Researcher: The target is the BMC domain of the carboxysome assembly protein CcmO from Synechococcus sp.

Target sequence: AIGLIETNGFPALVGAADAMLKSANVKLICYEKTGSGLCTAIVQGTVSNVTVAVEAGMYAAERIGQLNAIMVIPRPLDDLMDSLP

Starting minibinder: SLSYAEKRRKAVIIMRKIAKVLAKVLAEHLGEPREVTVELEAPPNEEGYAAVLHMVRTLLKYVGISEKEINKVIKIAKEIIKNN

Here is the predicted structure of the unmutated complex.
């Protein structure tokens, strides 16, 4: 499974990413930030681990700044995960 | 003028339509006829819609979809937002 969190501002993204990594066995695949302040992080793991991680990340982002959106792709991503760098 | 509940209902419809487009694009990229499920959540406002568009672009770039195809997907998503 893959989970994405987008925040307004990098501090909220860093906090969300930290919470995701600490809450469940997930791997931070990448992050991206724009000049407009939109920041996205992508994590990978099992469906249950990604669900727990994204939930913890949402909580952290809301405390630190502004949570804008989330995306979860629970399945079928085994082949997609294998094709990611 | 629109109530929050009405804005939320429209956003649910918009997110579901965008998720279906994204799921189809991802399924085609994988090269197999299988269903991909996508779950999207965002507040029913311009910032939430902008965030969804940015997340879609970020994901499609990461999985290696061409910029030309990404721009086509983003255009469709923007039309969904505008027309609902």
């Amino acid at each position: 499974a893959i989970g994405l969190i987008e925040t307004n501002g990098f501090p909220a993204l860093v906090g969300a990413a930290d919470a995701m990594l600490k809450s469940a066995n997930v791997k931070l695949i990448c992050y991206e930030k724009t000049g407009s302040g939109l920041c996205t992080a992508i994590v990978q793991g099992t469906v249950s681990n990604v669900t727990v991680a994204v939930e913890a990340g949402m909580y952290a982002a809301e405390r630190i700044g502004q949570l804008n959106a989330i995306m979860v792709i629970p399945r079928p991503l085994d082949d997609l995960m294998d094709s990611l760098p | 003028s629109l109530s929050y509940a009405e804005k939320r209902r429209k956003a649910v419809i918009i997110m579901r339509k965008i998720a279906k487009v994204l799921a189809k694009v991802l399924a085609e990229h994988l090269g197999e006829p299988r269903e991909v499920t996508v779950e999207l959540e965002a507040p029913p406002n311009e910032e939430g819609y902008a965030a969804v568009l940015h997340m879609v672009r970020t994901l499609l770039k990461y999985v290696g979809i061409s910029e030309k195809e990404i721009n086509k997907v983003i255009k469709i998503a923007k039309e969904i937002i505008k027309n609902n």

Modeller: Every structure and effect on binding described here comes from computation, not experiment.

Researcher: What do Val38→Met and Val56→Asn do to the starting binder?

Modeller: The predicted effect is strongly negative, so the starting design remains the baseline. Binder Val38, in the strand, rests against target Met71, which Val56 in helix 2 only grazes. The candidate has no reliable binding pose. Losing a strand-friendly branched side chain could hurt, as could making a hydrophobic site polar.

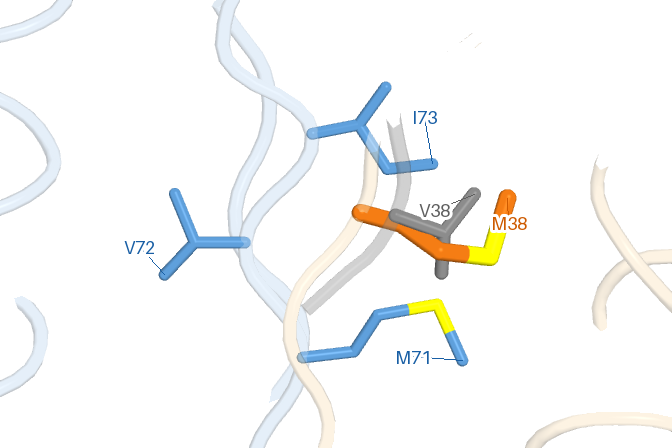
Val38→Met, with the old side chain gray, the new one orange, and target Met71, Val72 and Ile73 blue. The close-ups each come from a single predicted structure, whose polar contacts are dashed; the description keeps to bonds found in a majority of the models.

Researcher: What about Arg34→Leu with Glu39→Leu?

Modeller: This candidate scores below the baseline and is dropped. The binder's loop residue Arg34 forms a salt bridge with target Asp79, while its strand residue Glu39 pairs backbones with target Val72. Leucine removes both charges, but the new complex is too uncertain to show which loss matters.

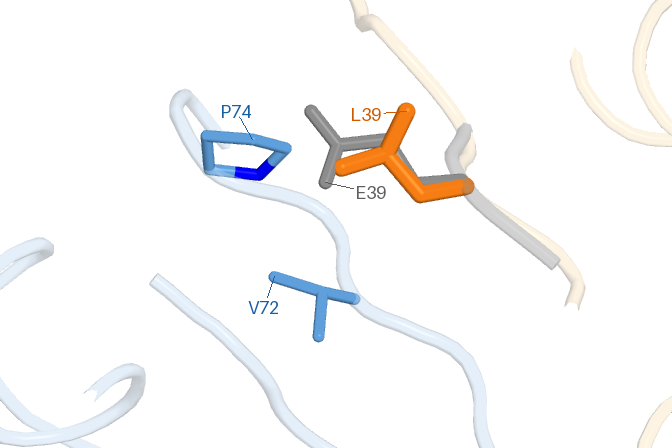
Glu39→Leu beside target Val72 and Pro74.

Researcher: And Leu40→Phe with Glu47→Thr?

Modeller: The pair is predicted to boost binding, and both changes enter the baseline. In the strand, Phe40 keeps leucine's contact with target Met71, offering an aromatic ring to its sulfur-containing side chain. In helix 2, position 47 trades a hydrogen bond to target Gln66 for packing against Asn68. Binder Val38 also reaches target Ile73. Better packing may explain the gain, though neither change is isolated.

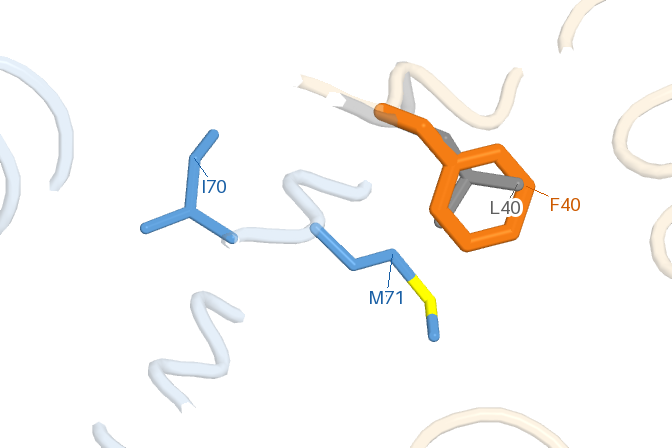
Leu40→Phe with target Ile70 and Met71.

Researcher: How do Arg34→Val, Glu41→Ile and Tyr62→Phe fare together?

Modeller: They score far above the baseline, and all three are kept. Binder loop position 34, by now without a steady partner, brushes target Ile73 as valine. Loop residue 41 moves its backbone hydrogen bond from target Ile70 to Asn68, and as isoleucine lies against Leu67, Asn68 and Ala69. In helix 2, ring 62 leaves target Cys30 for a hydrophobic cluster of Ile2, Ile29, Ile42 and Met81.

The pose shifts too: binder Thr37 replaces Glu39 in pairing with target Val72, and binder Val36 meets target Met71 as Phe40 leaves it. The added nonpolar contact plausibly helps, but the credit belongs to the set.

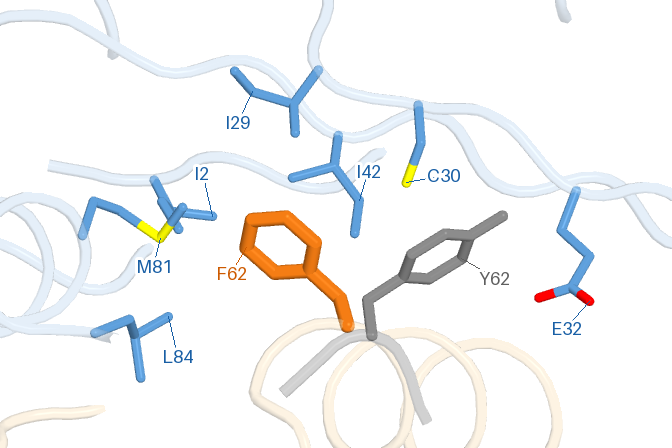
Tyr62→Phe among target Ile2, Ile29, Cys30, Ile42 and Met81.

Researcher: What happens with Val38→His and Val63→Trp?

Modeller: They are computed to be highly unfavorable, and the baseline stands. The binder's strand Val38 contacts target Met71, and its helix 2 Val63 contacts target Leu80. No dependable pose emerges with the replacements. These hydrophobic sites may not accommodate a polar imidazole and a bulky indole together.

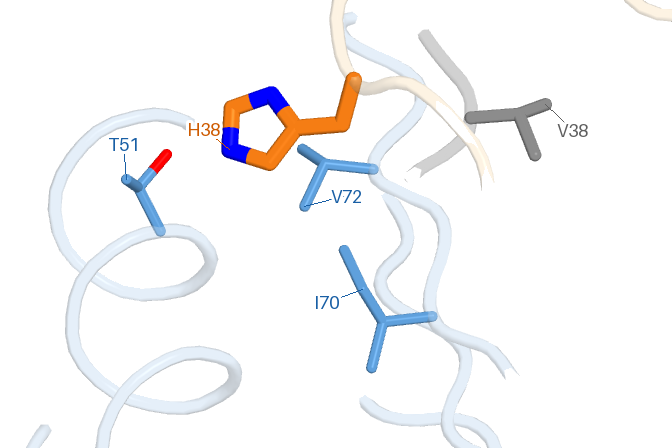
Val38→His near target Thr51, Ile70 and Val72, with the old binder overlaid on the new pose.

Researcher: And Ile41→Val with Leu59→Ile?

Modeller: That candidate underperforms in silico and is set aside. Binder Val41 retains target Leu67 and the backbone bond to Asn68, but stops packing against Asn68 and Ala69. In helix 2, Ile59 keeps target Leu4 and Ile73 while losing Met71. One shortened side chain and one differently branched side chain seem to cover less surface, despite new contacts elsewhere.

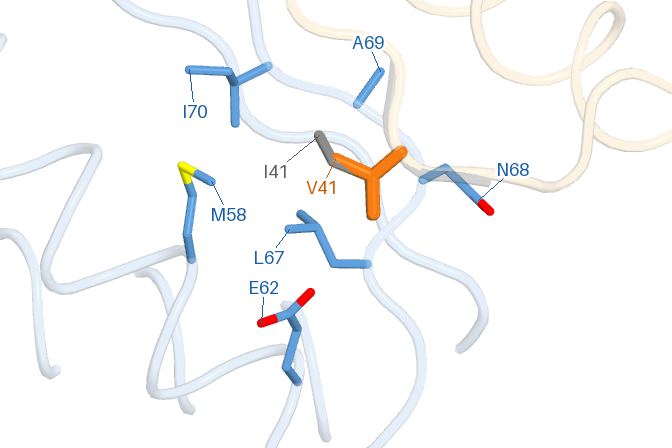
Ile41→Val beside target Leu67, Asn68 and Ala69.

Researcher: What do Met55→His and Thr58→His give?

Modeller: They are predicted to diminish binding sharply, so neither is kept. From helix 2, binder Met55 nestles among target Leu4, Glu6, Ala69, Ile70 and Met71, while Thr58 sits against target Thr40. The candidate cannot be placed with confidence. Rigid, polar rings may be poor substitutes for flexible methionine and compact threonine.

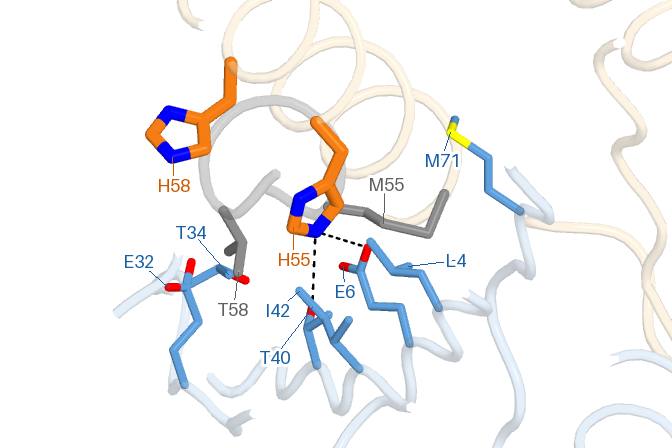
Met55→His and Thr58→His with target Leu4, Glu6, Thr40 and Met71.

Researcher: How about Leu30→Tyr and Ala51→Tyr?

Modeller: This pair scores far below the baseline, which stays. In helix 1, Tyr30 keeps target Leu80 and adds Leu77, Asp79 and a hydrogen bond to Ser83. In helix 2, Tyr51 keeps target Asn68 and adds Leu38 and a hydrogen bond to Gln66. However, binder Ile41 loses target Leu67, Ala69 and its backbone bond to Asn68. The large rings may gain their contacts by displacing a more valuable one.

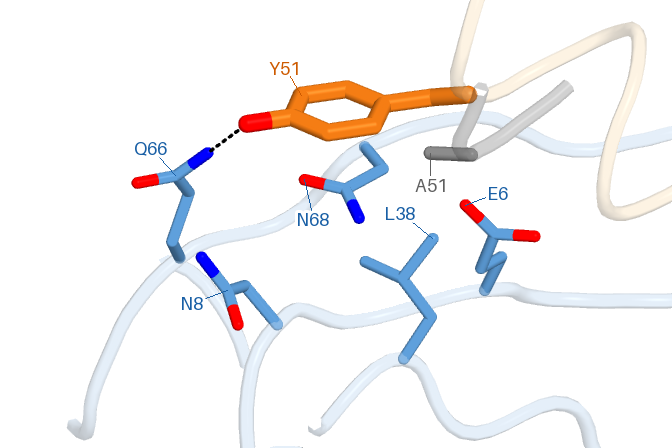
Ala51→Tyr near target Leu38, Gln66 and Asn68.

Researcher: What about His54→Asn with Met55→Ala?

Modeller: The predicted effect is very negative, and both are discarded. In helix 2, binder His54 hydrogen-bonds to target Glu6 and Thr40 and touches Thr34, Leu38 and Cys39. Its neighbor Met55 fills the site between target Leu4 and Met71. Shrinking both probably hollows out the interface, although there is no trustworthy pose to inspect.

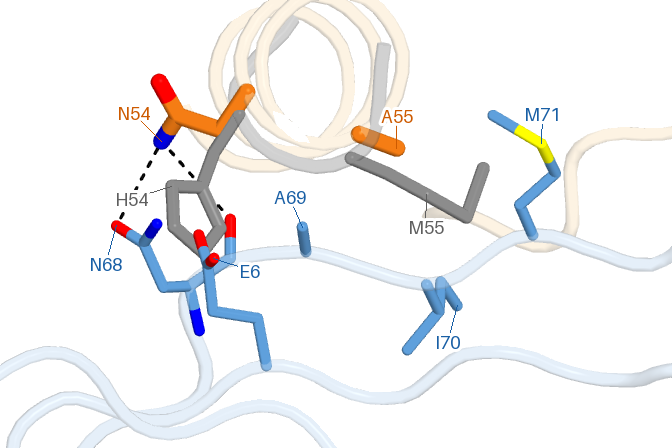
His54→Asn and Met55→Ala near target Glu6, Asn68 and Met71, with the old binder superposed on the new pose.

Researcher: And Ala42→Gln with Thr58→Asn?

Modeller: The candidate underperforms badly in silico, leaving the baseline intact. In the binder loop, Gln42 retains the backbone pairing with target Asn68 but exchanges packing there for another hydrogen bond. In helix 2, Asn58 stays on target Thr40, now hydrogen-bonding to it, and reaches target Glu32. Meanwhile binder Ile41 loses target Leu67 and Ala69. The new polar contacts may not repay that lost hydrophobic packing.

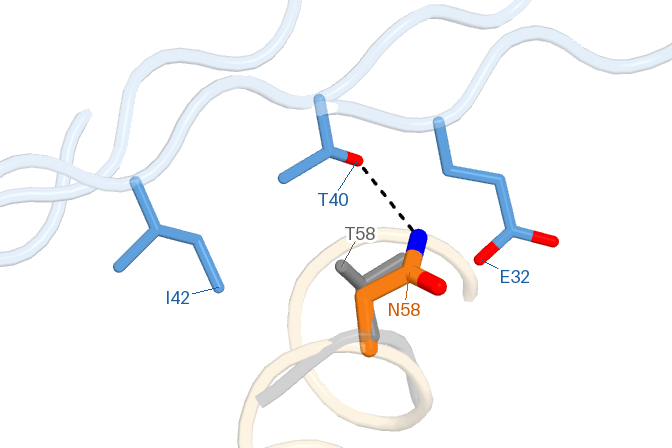
Thr58→Asn with target Glu32, Thr40 and Ile42.

Researcher: What comes of Glu35→Leu, Phe40→Met and Ala51→Lys?

Modeller: The trio is computed to be unfavorable and is not retained. Binder loop residue 35 keeps target Pro74 and adds a backbone bond to Arg75. Strand residue 40 only skims target Asn68 and Ala69 either way. In helix 2, Lys51 keeps target Asn68 and reaches Leu38, while nearby binder His54 loses packing against target Glu6, Thr34 and Cys39. The longer side chain at 51 may unsettle that histidine.

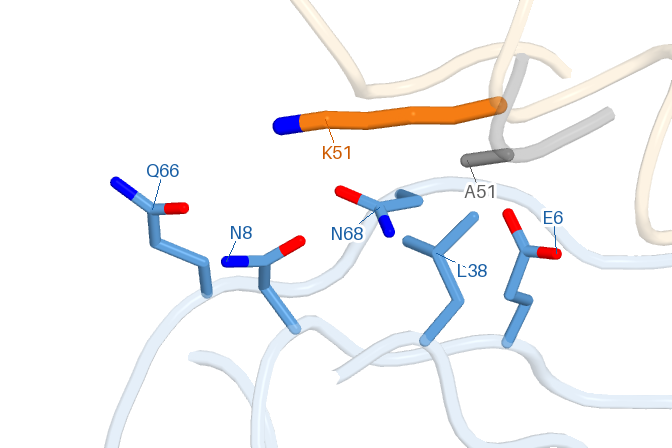
Ala51→Lys near target Glu6, Leu38 and Asn68.

Researcher: How does Met55→Trp with Leu59→Ile do?

Modeller: It is predicted to diminish binding greatly, so the baseline holds. These helix 2 residues both contact target Leu4 and Met71 in the baseline, and the candidate finds no convincing pose. Tryptophan may be too bulky and rigid for methionine's site. Histidine and alanine at 55 also accompany large losses, though always alongside another change.

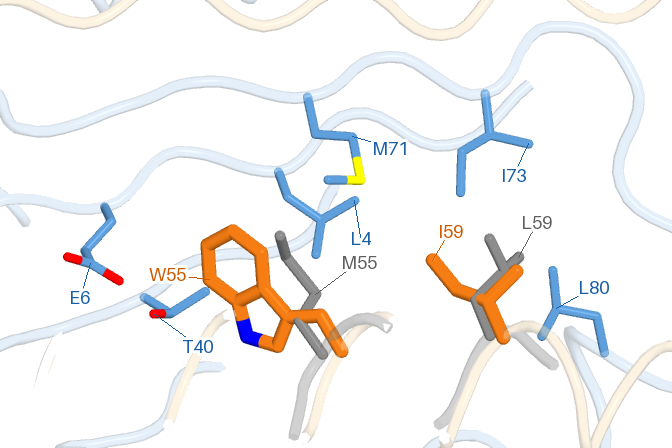
Met55→Trp and Leu59→Ile near target Leu4, Met71 and Ile73, with the old binder overlaid on the new pose.

Researcher: And Leu22→Tyr with Val38→Trp?

Modeller: They score far below the baseline and are dropped. Binder Leu22 in helix 1 and Val38 in the strand both press against target Met71. Two larger aromatics could overcrowd that spot, but the modelled arrangement is too uncertain to confirm it.

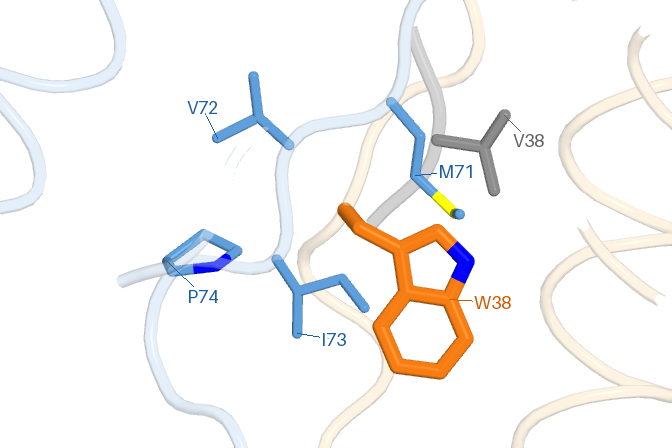
Val38→Trp near target Met71, Val72 and Ile73, with the old binder superposed on the new pose.

Researcher: What about Val38→Ile with Phe62→Tyr?

Modeller: The predicted effect is slightly positive, and this becomes the baseline. Binder Ile38 keeps target Met71 and preserves valine's β-branching, which suits a strand. The restored Tyr62 in helix 2 holds target Ile29 and Ile42 but gives up Ile2 and Met81. Binder Glu32 gains a salt bridge to target Arg75. The contacts do not settle which change supplies the small gain.

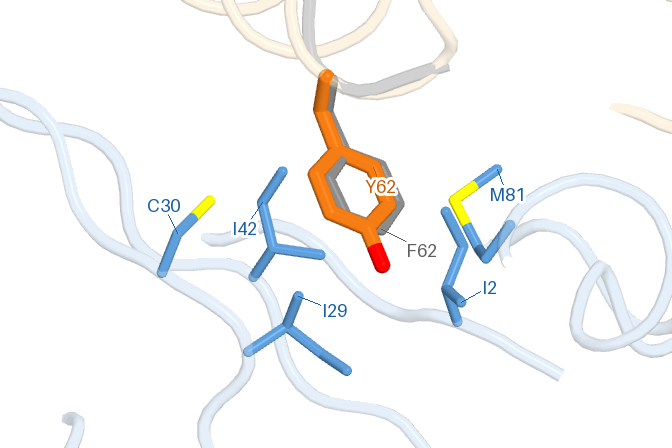
Phe62→Tyr among target Ile2, Ile29, Ile42 and Met81.

Researcher: What do Ala27→Ser and Ile41→His do?

Modeller: The predicted effect is roughly neutral, so the baseline is unchanged. Binder position 27, in helix 1, has no lasting target contact either way. In the loop, His41 keeps target Leu67 and the backbone bond to Asn68, exchanging packing on Asn68 and Ala69 for Met58. Binder His54 and Met55 also gain contact with target Thr40, so gains and losses may cancel.

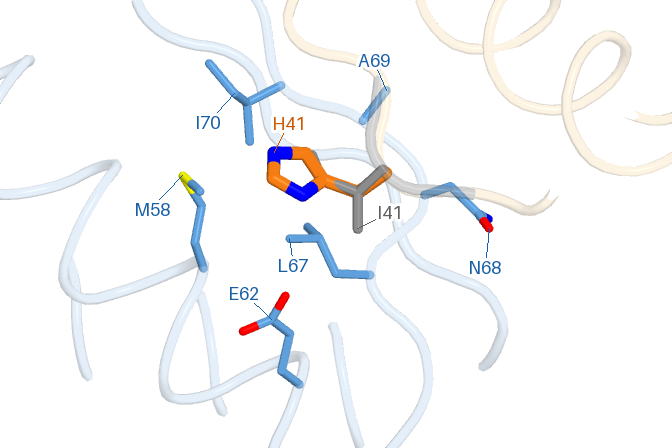
Ile41→His beside target Met58, Leu67, Asn68 and Ala69.

Researcher: And Leu30→Tyr with Pro43→His?

Modeller: This candidate underperforms in silico and is not adopted. In helix 1, Tyr30 keeps target Leu77 and adds Asp79, Leu80 and a hydrogen bond to Ser83. Loop position 43 loses its faint touch on target Gln66. Binder Glu35 takes over the target Arg75 salt bridge from binder Glu32, Thr37 loses a hydrogen bond to target Val72, and Ile41 loses target Leu67. Again, tyrosine's extra contacts come with losses around binder 41, which may outweigh them.

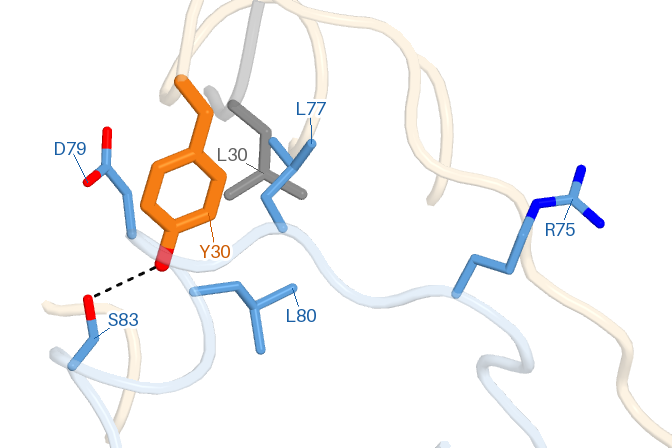
Leu30→Tyr with target Leu77, Asp79, Leu80 and Ser83.

Researcher: Which design is best overall?

Modeller: The baseline carrying Arg34→Val, Val38→Ile, Leu40→Phe, Glu41→Ile and Glu47→Thr, with position 62 back at tyrosine. It scores far above the start, and its interface is confidently predicted.

Final sequence: SLSYAEKRRKAVIIMRKIAKVLAKVLAEHLGEPVEVTIEFIAPPNETGYAAVLHMVRTLLKYVGISEKEINKVIKIAKEIIKNN

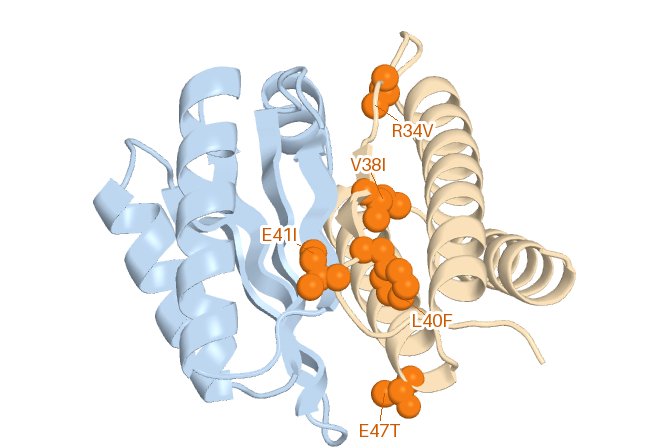
The final complex, with the target pale blue, the binder pale orange and side chains that differ from the start as orange spheres.

Researcher: What does this target want from a binder?

Modeller: The predictions favor backbone pairing along the target's Asn68, Ile70 and Val72, supplied by binder residues 37, 39, 41 and 42. They also favor aliphatic side chains around target Met71: binder Leu22, Val36, Met55, Leu59 and a β-branched valine or isoleucine at 38. Binder position 41 suits a side chain that packs well on target Leu67, with isoleucine and histidine looking comparable.

On helix 2, the preferred set is small Ala51, His54 hydrogen-bonding to target Glu6 and Thr40, flexible Met55, compact Thr58, and phenylalanine or tyrosine at 62 against target Ile29 and Ile42. Modelled salt bridges link binder Lys61 to target Glu32 and binder Glu32 to target Arg75.

Since the changes come in groups, single-position preferences remain inferences. The predictions argue against aromatics at binder 22 and 38, enlarging 30, 51 or 63, replacing the His54, Met55 and Thr58 cluster, and gaining peripheral contacts at the expense of the packing at 41.